# Reading antibody swaps against a TIM barrel protein

The target is a TIM barrel protein from Aerococcus urinaeequi.

Target sequence: MIGSCSVTFRDDSVDYIIDLAKEAGIQAIEWSSDNHLPKNDIAQAENVAQLMQEAGLTTSSYGTYYKLGSFDDFEPFIQIAQIVDASIIRVWAGEEGSADVDGEYREDIIEDANRIGKMASEANLSIALEYHMDTLTDTPASAQQLTQEITAPNAYL

Starting antibody Fv, with its heavy chain (HC) and light chain (LC) each numbered sequentially: VH: QVQLVQSGAEVKKPGSSVKVSCKASGYTFTRPDMSWVRQAPGQGLEYLGYINTNYGDTNYNEKFKGRVTITADKSTSTAYMELSSLRSEDTAVYYCARRIREEGTTNFEEVWGQGTMVTVSS VL: DVVMTQSPLSLPVTLGQPASISCRSSQSFSDKKAKYYFNWFQQRPGQSPRRLIYKGSNRESGVPDRFSGSGSGTDFTLKISRVEAEDVGVYYCMQSHKGQKTFGQGTKLEIK

Modelled complex:
Amino acid sequence: MIGSCSVTFRDDSVDYIIDLAKEAGIQAIEWSSDNHLPKNDIAQAENVAQLMQEAGLTTSSYGTYYKLGSFDDFEPFIQIAQIVDASIIRVWAGEEGSADVDGEYREDIIEDANRIGKMASEANLSIALEYHMDTLTDTPASAQQLTQEITAPNAYL
Amino acid sequence: QVQLVQSGAEVKKPGSSVKVSCKASGYTFTRPDMSWVRQAPGQGLEYLGYINTNYGDTNYNEKFKGRVTITADKSTSTAYMELSSLRSEDTAVYYCARRIREEGTTNFEEVWGQGTMVTVSS
Amino acid sequence: DVVMTQSPLSLPVTLGQPASISCRSSQSFSDKKAKYYFNWFQQRPGQSPRRLIYKGSNRESGVPDRFSGSGSGTDFTLKISRVEAEDVGVYYCMQSHKGQKTFGQGTKLEIK
Repeated sequence: MIGSCSVTFRDDSVDYIIDLAKEAGIQAIEWSSDNHLPKNDIAQAENVAQLMQEAGLTTSSYGTYYKLGSFDDFEPFIQIAQIVDASIIRVWAGEEGSADVDGEYREDIIEDANRIGKMASEANLSIALEYHMDTLTDTPASAQQLTQEITAPNAYL
Repeated sequence: QVQLVQSGAEVKKPGSSVKVSCKASGYTFTRPDMSWVRQAPGQGLEYLGYINTNYGDTNYNEKFKGRVTITADKSTSTAYMELSSLRSEDTAVYYCARRIREEGTTNFEEVWGQGTMVTVSS
Repeated sequence: DVVMTQSPLSLPVTLGQPASISCRSSQSFSDKKAKYYFNWFQQRPGQSPRRLIYKGSNRESGVPDRFSGSGSGTDFTLKISRVEAEDVGVYYCMQSHKGQKTFGQGTKLEIK
């Protein structure tokens, strides 16, 4: 399956991105919460879902800026993912690099990952952790350690 | 019942070292961090450092880098704080502490050791 | 280095009356980050310290609801709505950031 990420085209319309994907032979698109699929915008999510279905394309994942450790309301992201038939929601492993945190911070990240993993599992969704600087996935070693510490089976890299 | 039990009081001469132990019971020693804090007589609280008891990673207060060493022994569920090149200003009560997450919640229980008085006198 | 400055350093209070303790951090953060790193501790006479408030306003388990924390940026406040005899002790603010923990000087609360 060949895919693309909507953040690459953040200033372009959903229609244009879908047309471009079809012409390029791309079969899947990851849609971003910051650009094309805002949380709590049900009408936009329904529009994207209809356009994707008409184009014969798959939403590979829902890319979000949810920060683990925030313990924010996760249900809005689940709702959008369900509407666009994404099976994966991507989240961030905090807001601090692995060398800059203590165990209490790390415990918050782990516990929030387990919390949203359970919520996502109940909706038949998976949680994917973004590799990124200034997060606990900023090095391969820290990312591997974090994966071992998280107990939710549907949360992975 | 979660408990942190520290070693007994010590009297030390300037220039020597002291090693205070902190034995944990009632929970798995491997999580979370074990922190060390001291309090000189009539003074406020001062952080020394911590150890991740699972992986052995340490973080020290810069004021004490080069003099403080924090270690842990998983087989005995015991953490140690060693302070070298002792001075009279190091006279204080030394505490170990850890924060334990209540299973399945976002709530914490914080546990402190009883304190260990270290007196540095010439 | 972070400096945590408490006011007042001595706080005599009549039983049943409110009390308020202020703390200022020398390190500025966004409001969200500032609250995340901010804590209050209590040390009763002859006892080990205990955490009262974490993440700026969250009460630790077992802490009575007469204790509340508020604040943003560099300025935080601990309030006791109605002081009880058991509240006598020293109160410390603390900022926990990047593994470093810095305590304020302490505020001694006494009953008049």

All structures and binding outcomes here are computed predictions, not laboratory measurements.

## Trial 1: LC K32N

The starting design is our first reference. Its LC K32, in CDR-L1, only grazes target E95. Would you regret ordering LC K32N?

Result: Not really; predicted binding is about the same, and the reference stays. The asparagine makes no lasting contact. LC K33 now rests against target E95, while HC T106 leaves target F71. The lysine apparently contributes little in this design.

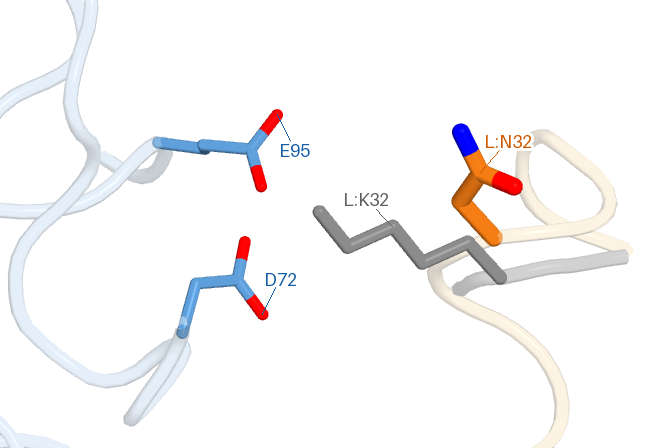
LC K32N near target D72 and E95, with the old side chain gray, the new one orange and target residues blue. These views use one predicted model apiece and draw its polar contacts as dashes; a bond that most other predictions lack is treated as absent in the text.

## Trial 2: HC P32K

HC P32, in CDR-H1, lightly brushes target E107. Would the HC P32K variant be preferred over the reference?

Result: No, the reference is predicted to bind better and is kept. The variant cannot be placed reliably on the target, so contacts offer no explanation. Proline's rigid backbone may help shape this loop.

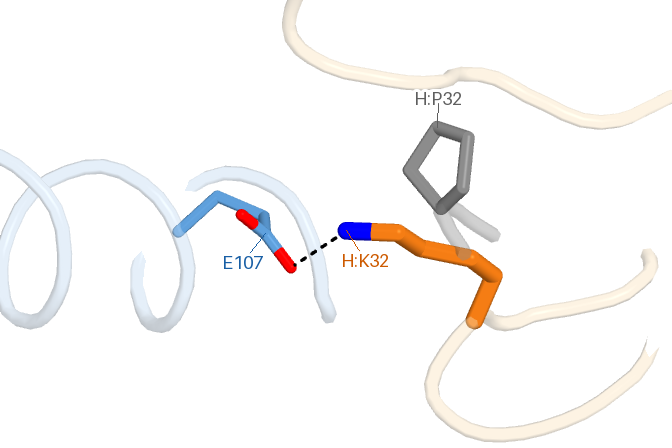
HC P32K beside target E107.

## Trial 3: LC S96R

LC S96, in CDR-L3, just reaches target D102. How does LC S96R alter the interaction?

Result: The predicted interaction is greatly enhanced, and this variant becomes the reference. The arginine forms salt bridges with target D102 and E104 and lies against E104. Elsewhere, HC P32 settles against target E107, and HC R99 replaces HC R101 in pairing with target D108. A long, positive side chain probably suits acidic residues that serine can hardly reach.

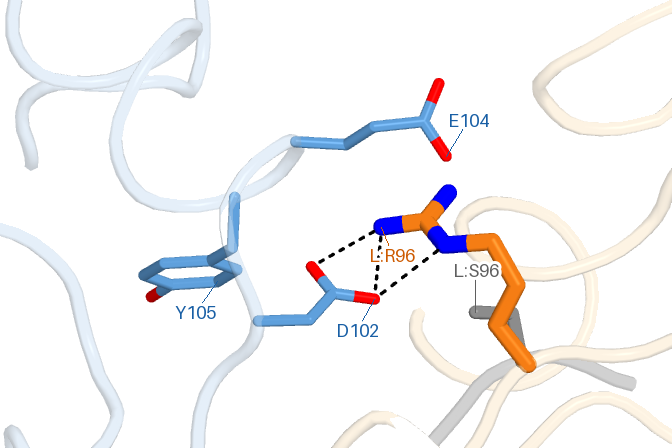
LC S96R with target D102, E104 and Y105.

## Trial 4: LC Y37K

LC Y37, in CDR-L1, rests against target E96 and hydrogen-bonds to it. Does LC Y37K make the antibody less effective at binding?

Result: Yes, it is predicted to be far less effective, and the reference stays. No dependable bound structure emerges to show why. Although lysine complements glutamate in charge, it may be a poor substitute for tyrosine's flat ring and well-placed hydroxyl.

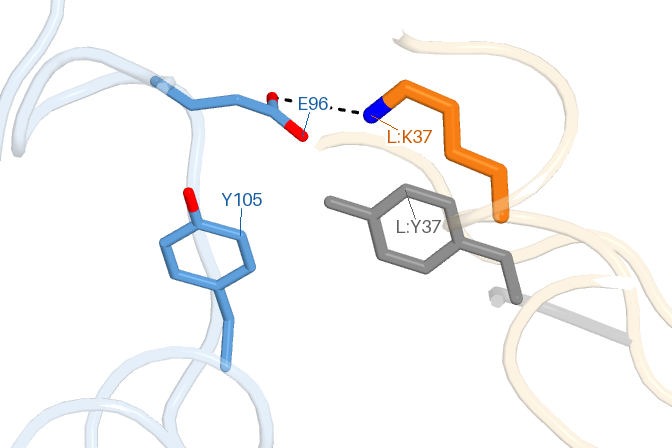
LC Y37K with target E96 and Y105.

## Trial 5: HC D33G

HC D33, in CDR-H1, makes only glancing contact with target G103 and E104. Is HC D33G a swap you would regret?

Result: No, it improves predicted binding and is carried forward. The glycine backbone hydrogen-bonds to target E107, as does HC Y50, and HC R31 gains contact with target E111. An unfavorable approach between HC E110 and target E104 disappears, though so does the salt bridge from LC K55 to target D108. Removing a negative side chain probably lets the loop settle against this acidic surface.

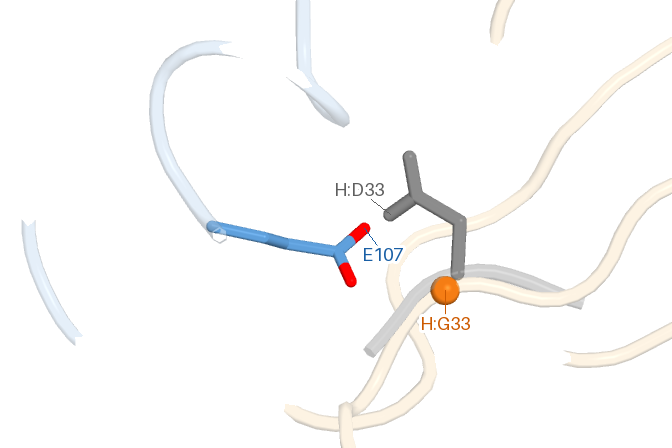
HC D33G near target E107, with the old binder laid onto the new pose.

## Trial 6: HC R31F and LC Y36R

HC R31, in CDR-H1, forms salt bridges with target E107, D108 and E111 and hydrogen-bonds to the backbone of target E104. LC Y36, in CDR-L1, leans on target Y105 and hydrogen-bonds to target D108. Would a variant with HC R31F and LC Y36R be preferred?

Result: Yes, it is predicted to bind better, and both swaps enter the reference. HC F31 lies against target E107 and E111. LC R36 keeps contact with target Y105 and forms salt bridges with target E95 and E96. Meanwhile, HC R99 takes up the bonds to target E107 and the E104 backbone. The new charge pairs may outweigh those lost, but neither swap can be credited alone.

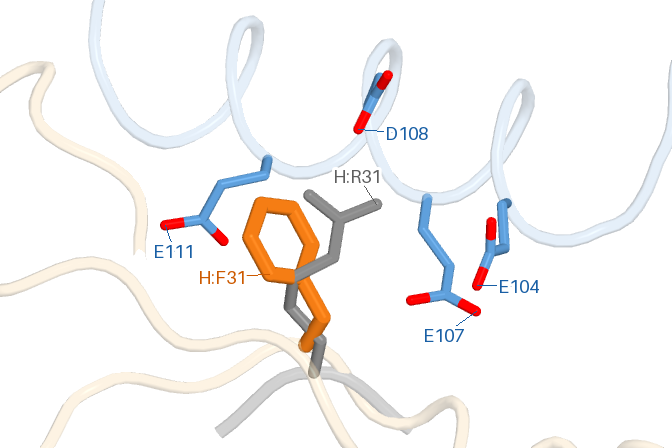
HC R31F with target E104, E107, D108 and E111.

## Trial 7: HC F31S and LC R96Y

HC F31 covers target E107 and E111, while LC R96 pairs with target D102 and E104. How do HC F31S and LC R96Y together alter the interaction?

Result: The predicted interaction is greatly diminished, so neither is kept. No trustworthy pose is available to inspect. Losing the ring at HC 31, the charge at LC 96, or both could be responsible.

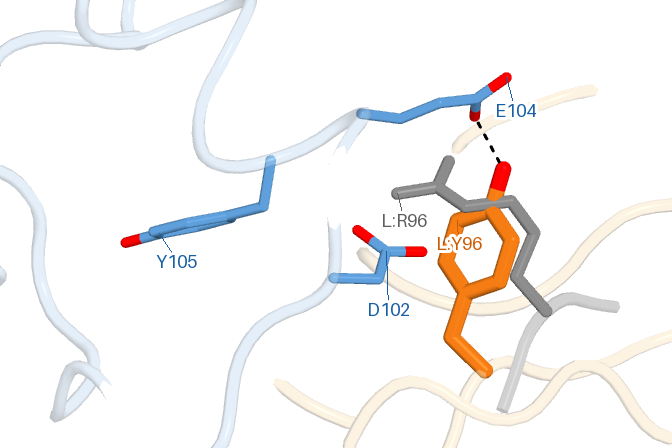
LC R96Y, one of the paired swaps, with target D102, E104 and Y105.

## Trial 8: LC R96Y

In the reference, LC R96 still holds its salt bridges to target D102 and E104. Does LC R96Y alone make the antibody less effective?

Result: Yes, modelled binding is far weaker, and the arginine stays. Tyrosine only skims target D102, E104 and D108. HC E103 also loses its salt bridge to target K118, and LC R36 fits less closely against target E96. This swap is enough for a large loss, probably because a neutral ring cannot replace a positive charge here.

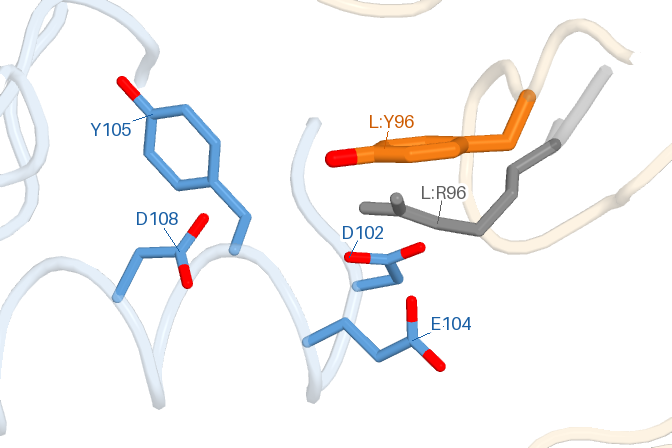
LC R96Y with target D102, E104, Y105 and D108.

## Trial 9: HC R101G and LC R96Y

HC R101, in CDR-H3, lies against target F71, E111 and R115, forming a salt bridge with E111. LC R96 engages target D102 and E104. Would you regret ordering HC R101G with LC R96Y?

Result: Probably; predicted binding gets far worse, and the reference stands. The glycine makes no stable contact, the tyrosine hardly engages, and HC F108 leaves target F71. Since LC R96Y alone causes a large loss, the effect of HC R101G remains unclear.

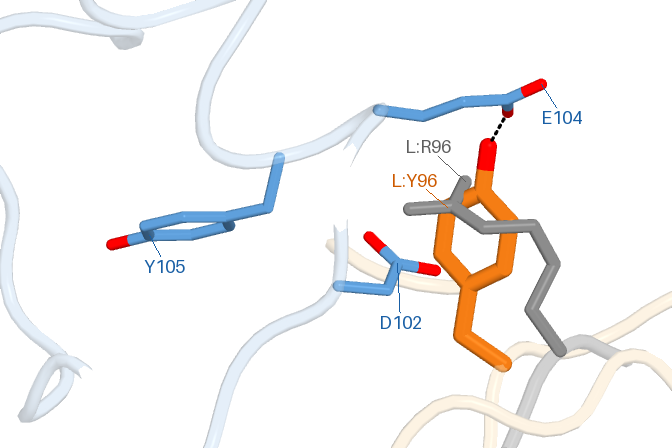
LC R96Y in this double variant, with target D102, E104 and Y105.

## Trial 10: HC F29A

HC F29, in CDR-H1, has no persistent contact with the target. Would HC F29A be preferred over the reference?

Result: No; the two are predicted to bind about equally, so the reference stays. Alanine does not engage the target either, which probably explains the tolerance.

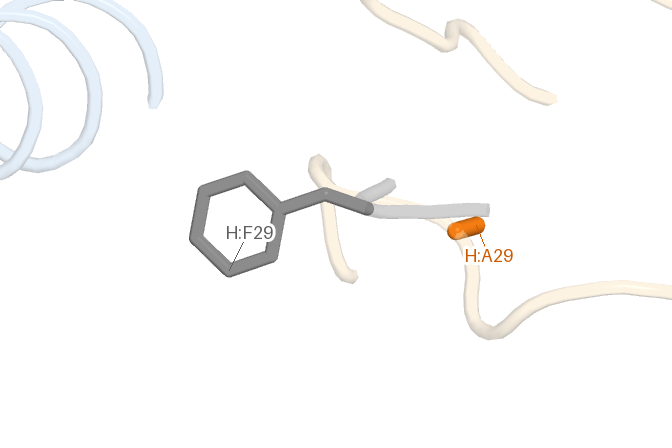
HC F29A, with the old binder laid onto the new pose and no target residue close enough to draw.

## Trial 11: HC S35T

HC S35, at the end of CDR-H1, grazes target E104. How does HC S35T alter the interaction?

Result: It leaves the predicted interaction essentially unaltered and is not adopted. Threonine makes no lasting contact, and HC T106 slips away from target R115. An extra methyl group seems to matter little at this marginal position.

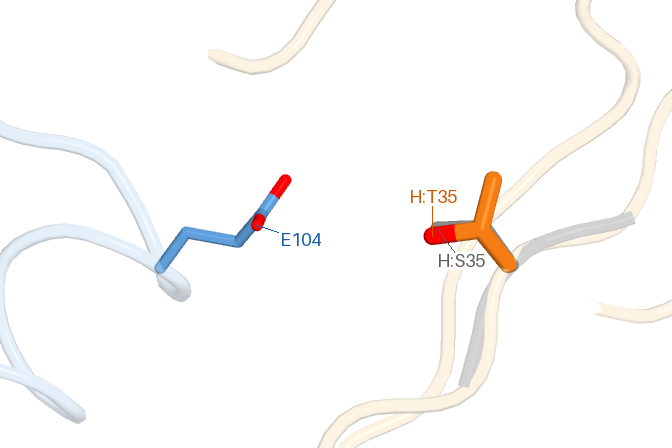
HC S35T near target E104.

## Trial 12: HC F31Y and LC Y37N

HC F31 rests on target E107 and E111. LC Y37 hydrogen-bonds to target E96 and nestles against it and target Y105. Do HC F31Y and LC Y37N make the antibody less effective?

Result: Yes, far less effective in the prediction, and both are dropped. HC Y31 retains the phenylalanine's contacts, whereas LC N37 loses hold of the target. HC R101 and HC E103 lose contacts too. This pattern and trial 4 point toward the loss of LC Y37, although the paired swaps cannot prove it.

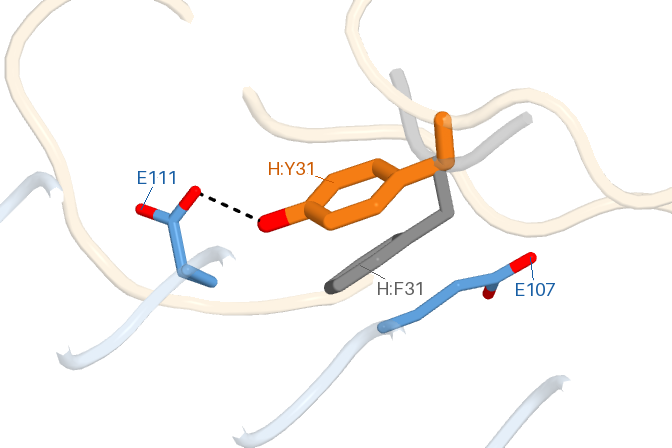
HC F31Y with target E107 and E111, the old binder laid onto the new pose.

## Trial 13: HC F31E

The ring of HC F31 lies across target E107 and E111. Is HC F31E an order you would regret?

Result: Probably; predicted binding gets worse, and phenylalanine stays. The glutamate finds no stable partner, and HC R101 and HC T106 lose contact with target F71. Repulsion from the target's glutamates, along with lost ring packing, is a likely cause.

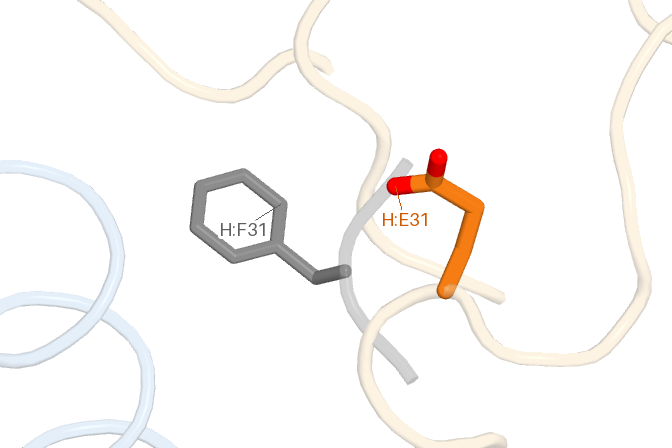
HC F31E, with the old binder laid onto the new pose and no target residue near enough to show.

## Trial 14: LC K32T and LC R96Y

In the current reference, LC K32 forms a salt bridge with target E95, as LC R96 does with target D102 and E104. Would LC K32T with LC R96Y be preferred?

Result: No, the reference is predicted to bind far better and is retained. Threonine loses target E95, and tyrosine again only brushes target D102 and E104. LC R96Y could account for the drop, so any cost of LC K32T is unresolved.

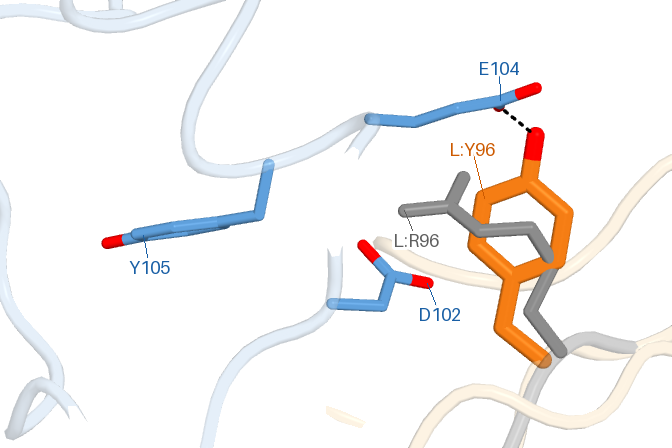
LC R96Y in this pairing, beside target D102, E104 and Y105.

## What this target wants

The best design comes from trial 6 and is predicted to bind far better than the start. It carries HC R31F, HC D33G, LC Y36R and LC S96R.

Final sequence: VH: QVQLVQSGAEVKKPGSSVKVSCKASGYTFTFPGMSWVRQAPGQGLEYLGYINTNYGDTNYNEKFKGRVTITADKSTSTAYMELSSLRSEDTAVYYCARRIREEGTTNFEEVWGQGTMVTVSS VL: DVVMTQSPLSLPVTLGQPASISCRSSQSFSDKKAKRYFNWFQQRPGQSPRRLIYKGSNRESGVPDRFSGSGSGTDFTLKISRVEAEDVGVYYCMQRHKGQKTFGQGTKLEIK

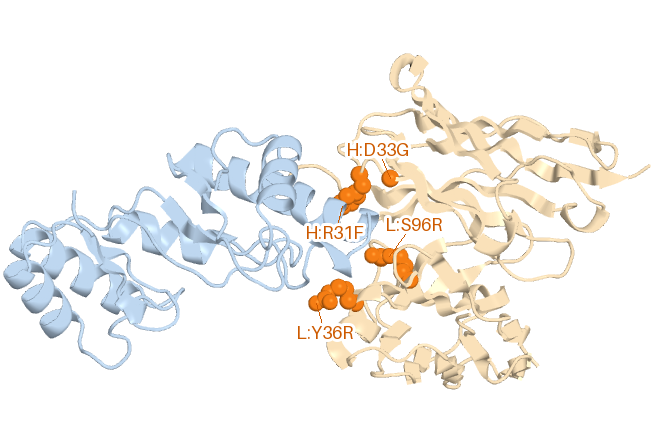
The final complex, with the target pale blue, the binder pale orange and side chains that differ from the start as orange spheres.

The predictions favor well-placed positive charge against this largely acidic surface. The clearest case is arginine at LC 96, reaching target D102 and E104. In the final model, LC K32, K33 and R36 meet the target loop bearing E95 and E96, while HC R99 and R101 pair with the target's helical E107, D108 and E111. CDR-H3 also gathers around target F71.

Shape appears to matter too. The predictions favor tyrosine at LC 37, proline at HC 32 and glycine at HC 33, whose backbone bonds to target E107. An aromatic ring fits at HC 31, though its gain appears only together with LC Y36R. HC 29 and HC 35 tolerate the swaps tried, without benefit.

The predictions argue against acidic side chains at HC 31 or HC 33, against serine or tyrosine at LC 96, and against trading HC P32 or LC Y37 for lysine simply because a target glutamate lies nearby.